Mutating a minibinder against a FeeM domain protein

The target is the N-acyl amino acid synthase FeeM catalytic core domain-containing protein from Cystobacterineae.

Target sequence: MRHLVRQGLRWLPQEVQERLVRSLSRIDSASLACVSIKVAESPAELEAAARVLHEGYVHRGLISPHSEGVQVTPHLLLPSTVILVAKVADEVVGTVSLHVDSPQGLPLDKTFADVVGKLRAQGRRLAEVGALCIARRHRSVGVVQMLNKMVYRTSGLLGVDDMVMTVHPDAEVMYRSFLPTERVGERRRYQGLSEKALAICLRLRVKDAPRELLQRFGSRPSNANPYHFYCVREEPGFQFPAEPDFLERFQGPRARAVAHLARLRPDVIAALGPGERAHLNSVLPFALPHPVAPSRPSRSVPALAYS

Starting binder sequence: MTEKQREKLIEKMEKKMEKMSDAELQNLLFDAGYGLMTQKDIHEFLGDDDEEDADTEYDIMDAFFIALLYMLARRNR

Predicted complex (target, then binder):
């Protein structure tokens, strides 16, 4: 043990590191019990998610603070982007985004176009996981675990074949230890963030994951069993919205929520290209007013999954 | 990080972790392992008040594995 610590365990083979991490697979029922997960549908929920995202990205140095205190990107203005929120005592304390692939593409296309292009050519239905953020005062393993669980379960409900994500290379061990992800994109500089940002691309085969989790963890007690946690344990408070066009159009409270975010960040709307603006108007039940041209273009920041 | 800086990190972390519950250790592990911990966070955790220590850029994954091994050893007592 002392020798391993002195040399840095990062020198061990990846598989050995993952085995060490898996020894900490304990799932704390008390930590989970206070957390509920929901698809964000209202102006209040989407704004709260955007504020948690802004706080987390500013804290990690990924963006400069904006005076409105909300983070909005063009991809968050697509109905095919499903935003999950974690709530504790009715407060939004965490968020994660699932970008279901569409003709408008994925945030990941900027950095790993080769990877996703290959998967698309194989006929795989893709969704990108990104924008994981936890409010600093609610950092707990239960919030992270519930967000990870429910983004996976949502992908299954939507018929996704592959979840894809970009992560910092240092985080690979965590993402591979409890979920059967595989590296499909090698280390490279992440496009659209700091020139020092590094990323790898991971893939989870959604329909194969239960079998792989069962094989690896099925014999463990339920409180240390990722198969039981991800695939067996029900979360009866979670419901995916029933609207038949949920991924294709904004309707009801979601339409108002997107309009509200657009009013908070008119610079994001003004910086859209003509095709992006036309698409946004086509997926809303109303046209957004054209803002005046911005004095300088806003920088779009792609969401990084879990890093 | 130099080997001297790593040994100092190990010592500081052991002192802090002695006072932490299993739940607190697990939260530290998840923050570090998922890439949610920053240099500001680790300096705050260690209580760095020396200017030389406050300028150190720690390897957060080293801190992750130090905490992981500490928790495993504590569970075997």

All structures and effects on binding are computed predictions, not measurements.

Step 1. L68->I/L72->Q/A73->I ranks about level with the starting design, which remains the reference, the best design so far. Binder I68 keeps leucine's hydrophobic contacts with target L20, V21 and L24, while Q72 settles against target L24 and I73 reaches target M1. The added packing brings no net gain.

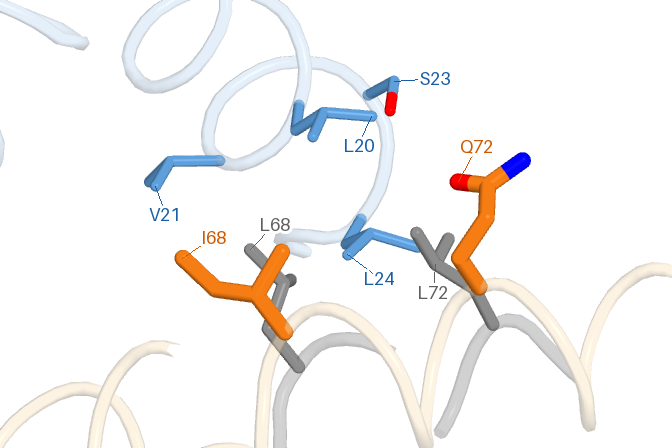
L68->I/L72->Q near target L20, V21 and L24, with old side chains gray, new ones orange and target residues blue. Each close-up shows one of several predicted models, with close polar atoms joined by dashes; some don't hold up in repeat predictions, and the text doesn't count them.

Step 2. F65->G/L72->Q is predicted to diminish binding. The binder's F65 ring lies against target L9, R10 and Q17, whereas glycine only grazes L9. Since Q72 also appears in the neutral first step, glycine is the likelier cause, perhaps through lost packing or a less stable helix.

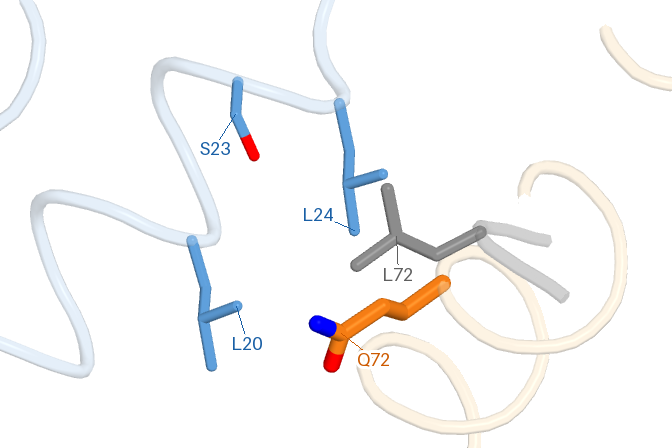
L72->Q beside target L20, S23 and L24.

Step 3. T38->Q/M71->I leaves the ranking essentially unchanged. Binder Q38 trades threonine's packing against target H59 for a hydrogen bond to its backbone, and stays against target R60. I71 gives up methionine's contact with target L24. The pose shifts, and new salt bridges from binder E11 and E14 to target R6 may offset the losses.

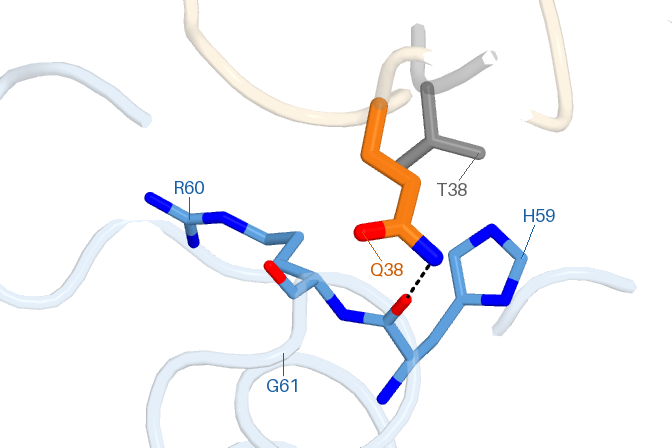
T38->Q beside target H59, R60 and G61.

Step 4. With L69->I, predicted binding holds about steady. The branched isomer still meets target M1 and L9 but no longer V5, suggesting that this hydrophobic patch tolerates a small change of shape.

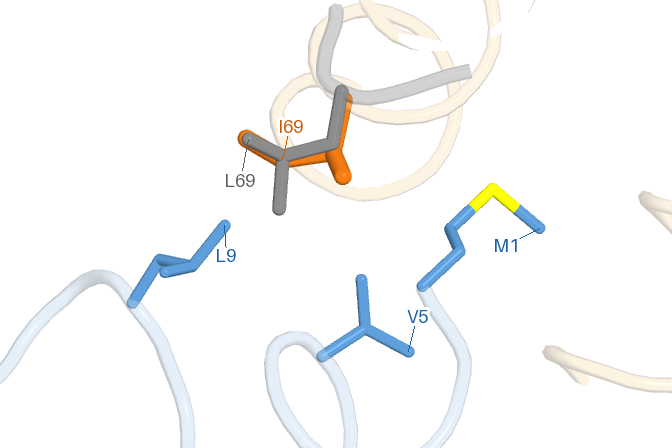
L69->I among target M1, V5 and L9.

Step 5. R6->Q/G35->K/D41->Y ranks far worse, and the binder cannot be placed reliably. In the reference, binder R6 touches target R6, G35 skims the surface, and D41 hydrogen-bonds to target H59 and pairs with R136 and R139. Removing a carboxylate from this basic cluster is plausibly costly, although no mutation is isolated.

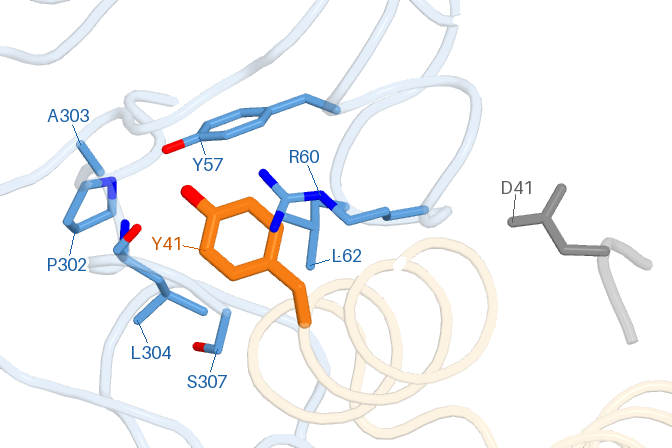
D41->Y overlaid on the reference pose, near target Y57, R60 and L62.

Step 6. With G33->W/F65->Q/L68->W, the modelled interface deteriorates sharply. Binder W33 presses on target A171 and M174, which glycine hardly reaches, and W68 leaves target L20 while gaining M174 and F178. Q65 retains target L9 but loses R10 and Q17. Binder F30 and Y34 lose target V141 and M174 respectively, so the bulky indoles may disturb existing packing.

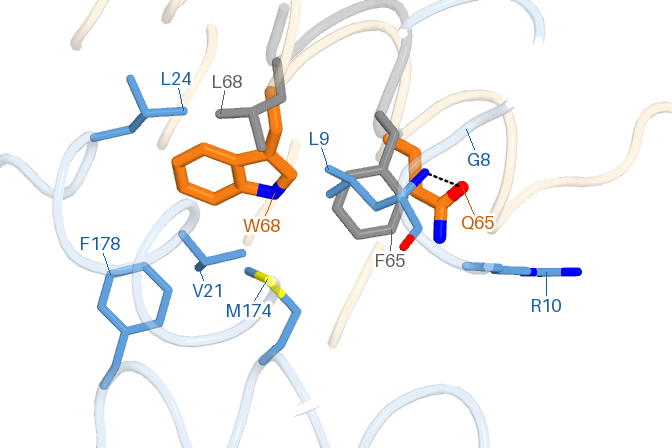
L68->W/F65->Q with target L9, V21, L24, M174 and F178.

Step 7. L68->F/M71->R gives a poorer predicted binder. Binder F68 covers the same target residues as leucine, but R71 abandons methionine's packing against target L24 and brings a positive charge near target R26. Repulsion may contribute, as may the lost hydrogen bond from binder Y34 to target N148.

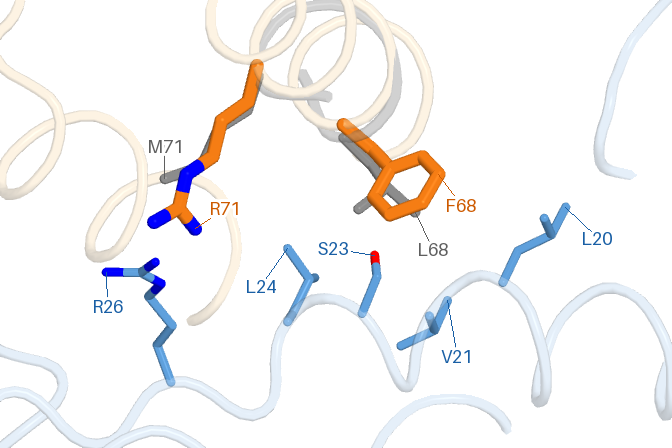
L68->F/M71->R beside target L20, V21, L24 and R26.

Step 8. L36->R/D59->F/F65->Y is predicted to diminish binding greatly. In the reference, binder L36 brushes target R60 and V144, D59 forms a salt bridge with target R10, and F65 rests on target L9, R10 and Q17. Arginine may be unwelcome near R60, but the variant has no dependable pose from which to judge.

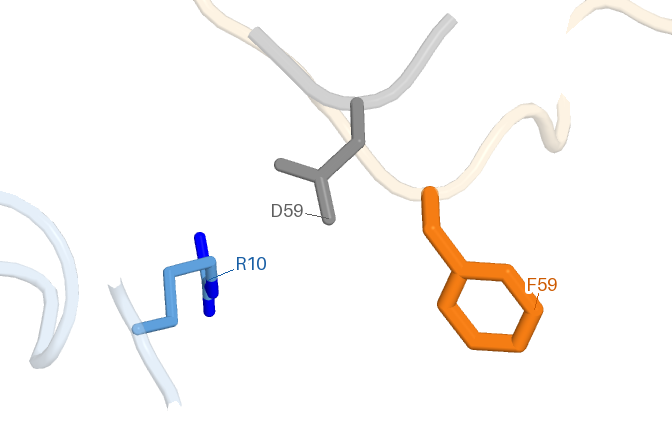
D59->F overlaid on the reference pose, beside target R10.

Step 9. I10->M/F30->V/T56->V ranks much worse, and the pose moves. Binder M10 adds target R2 to its contact with V5, and position 56 stays off the interface. Binder F30 spans target V141, Q145 and M174, whereas valine reaches only V141 and V144. Losing the ring's broad surface is the likeliest explanation.

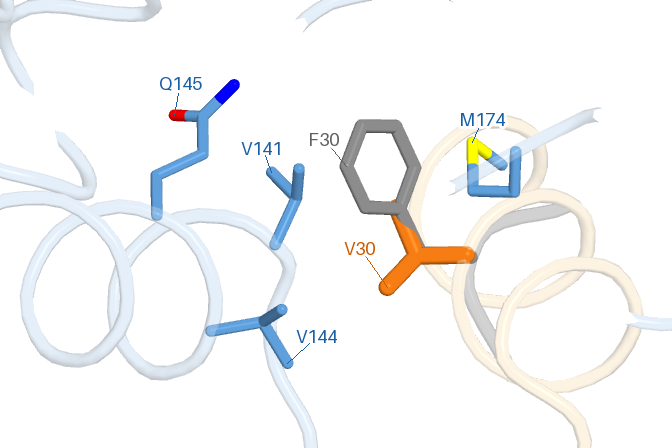
F30->V among target V141, V144, Q145 and M174.

Step 10. D59->Y is predicted to boost binding and becomes the reference. This binder loop position loses its salt bridge to target R10, and tyrosine finds no lasting partner. The contacts do not explain the gain.

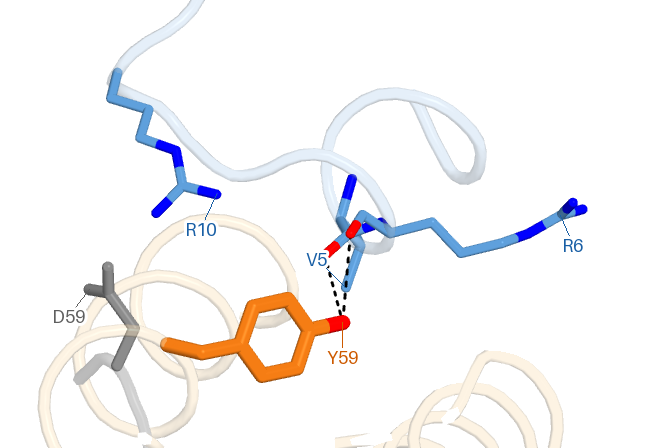
D59->Y with target V5, R6 and R10.

Step 11. G33->V/D41->Q/F65->Y yields a far poorer predicted binder, with no trustworthy pose. Valine adds bulk where binder G33 lies close to target A171 and M174. Glutamine removes the charge that pairs with target R136 and R139, and tyrosine adds a hydroxyl to a ring that now sits among target L9, V21 and M174. Any of these could be responsible.

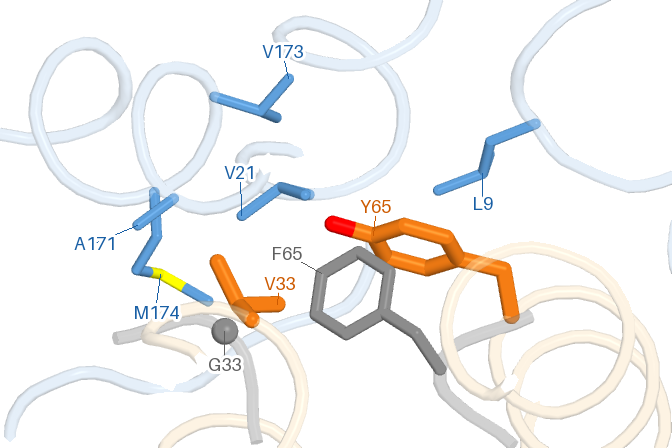
F65->Y/G33->V overlaid on the reference pose, with target L9, V21, A171 and M174.

Step 12. With D31->Y/Y59->D/F65->A, the modelled interface improves, and this variant takes over as the reference. Binder Y31 keeps aspartate's contact with target R139 and its hydrogen bond to the S140 backbone, while extending onto I134 and V144. The restored D59 has no stable partner, and A65 only skims target L9 and L12, though binder L69 now reaches L12. The tyrosine's added hydrophobic packing may drive the gain, but its share cannot be separated here.

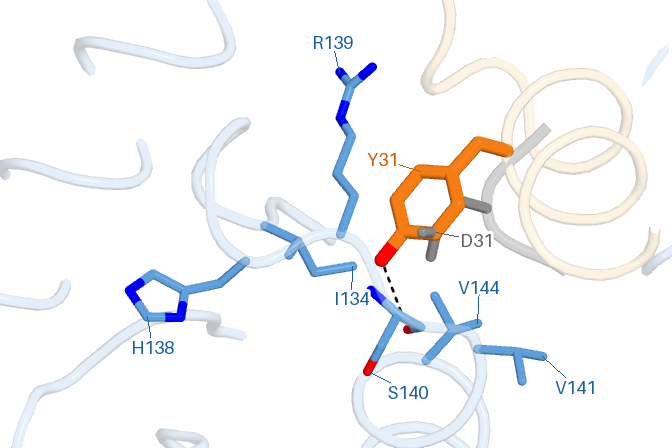
D31->Y among target I134, R139, S140 and V144.

Step 13. Y31->E/K40->E ranks worse. Binder E31 forms a salt bridge with target R139, and E40 replaces a like-charge encounter with target R136 by another salt bridge. However, the tyrosine's packing and its hydrogen bond to the target backbone disappear, suggesting that the ring is worth more than these ion pairs.

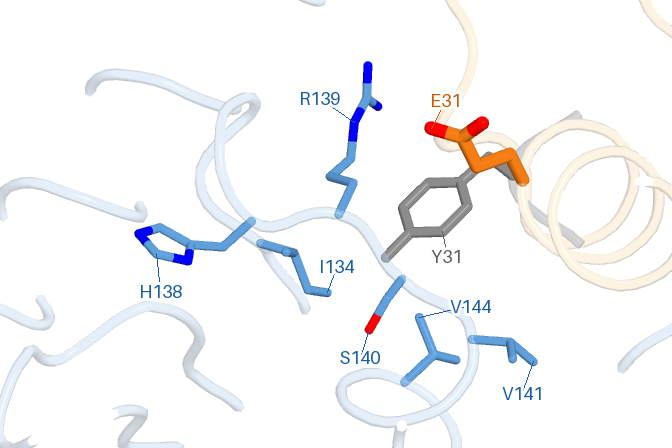
Y31->E among target I134, R139, S140 and V144.

Step 14. A65->F/L69->F/L72->F makes a poorer predicted binder. Binder F65 gains packing against target L9 and Q17, and F72 adds target L24 to L20, but F69 loses target G8 and L12 while gaining M1. Binder R6 and I10 also part from target L9, so the larger rings may hinder the fit of the neighbouring helix.

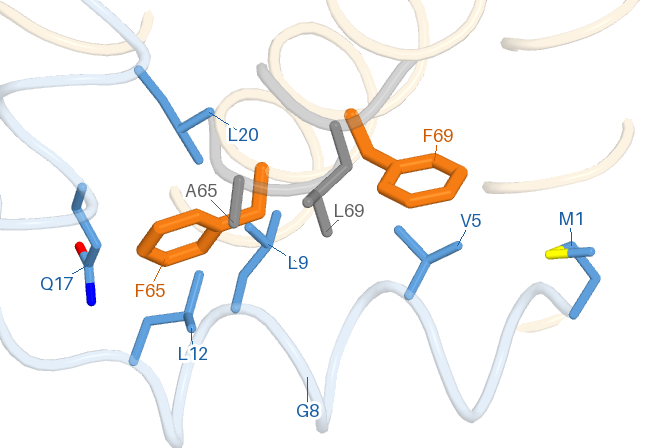
L69->F/A65->F with target M1, V5, L9, L12 and Q17.

Step 15. A32->L/A67->L ranks better and is carried forward. Neither position holds a persistent target contact, before or after. Elsewhere, binder Q26 gains a hydrogen bond to the backbone of target L24, and binder L29 and F30 meet target S25 and V144 respectively. The leucines may act indirectly, by adjusting how the binder's own helices pack.

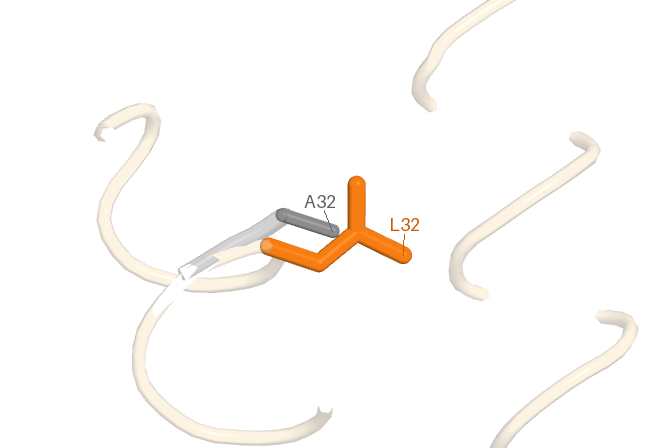
A32->L, with no target residue near enough to be drawn.

Step 16. With E11->R/F30->W/D62->Q, the modelled interface deteriorates severely. Binder R11 loses glutamate's contact with target R2, while Q62 sits more fully against target L9. W30 hydrogen-bonds to the backbone of target R26 but gives up phenylalanine's contacts with S25 and M174. Together with step 9, this suggests a site sized for phenylalanine, although both variants carry other mutations.

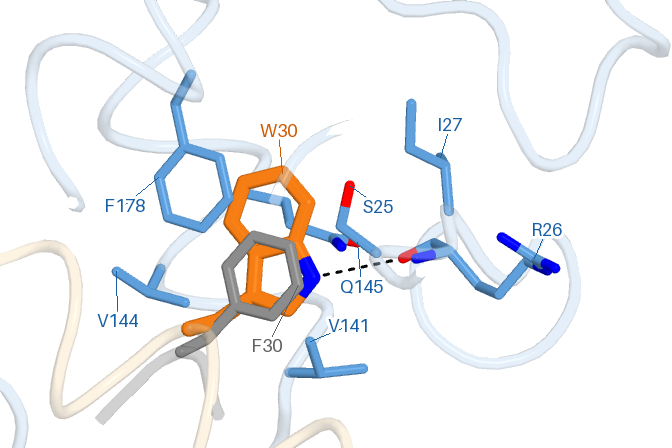
F30->W among target S25, R26, V141, V144, Q145 and F178.

The best design comes from step 15 and ranks far better than the start, with a confidently predicted interface. Its net mutations are D31->Y/A32->L/F65->A/A67->L.

Final binder sequence: MTEKQREKLIEKMEKKMEKMSDAELQNLLFYLGYGLMTQKDIHEFLGDDDEEDADTEYDIMDAFAILLLYMLARRNR

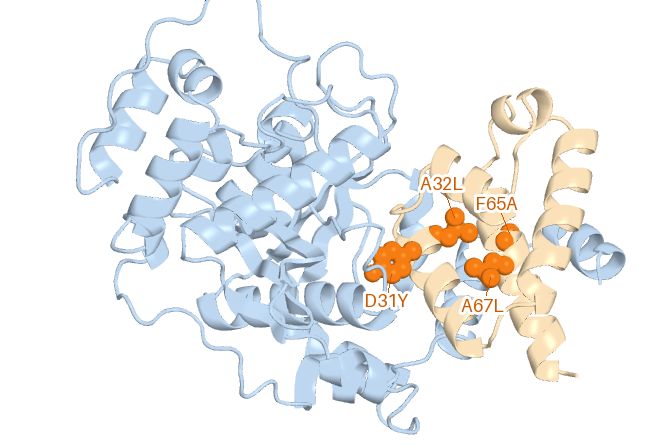
The final complex, with the target pale blue, the binder pale orange and the side chains of D31->Y/A32->L/F65->A/A67->L as orange spheres.

The predictions favor an aromatic cluster on the binder's second helix: phenylalanine at 30 against target V141, V144, M174 and F178, tyrosine at 31 across target I134, R139 and S140, and the unvaried Y34 hydrogen-bonded to target N148. Nearby, they appear to favor an acid at binder 41, facing target H59, R136 and R139. Aliphatic side chains at binder 68 and 69 suit the target's N-terminal helices, alanine suffices at 65, and leucines at 32 and 67 help as a pair without steady target contact.

The evidence on what to avoid comes from combined mutations and is therefore tentative. In the binder, the predictions argue against resizing F30, trading Y31 for an acid, neutralizing D41, enlarging G33, placing glycine at 65, crowding 68 and 69 with aromatic rings, or setting a positive charge at 71 beside target R26.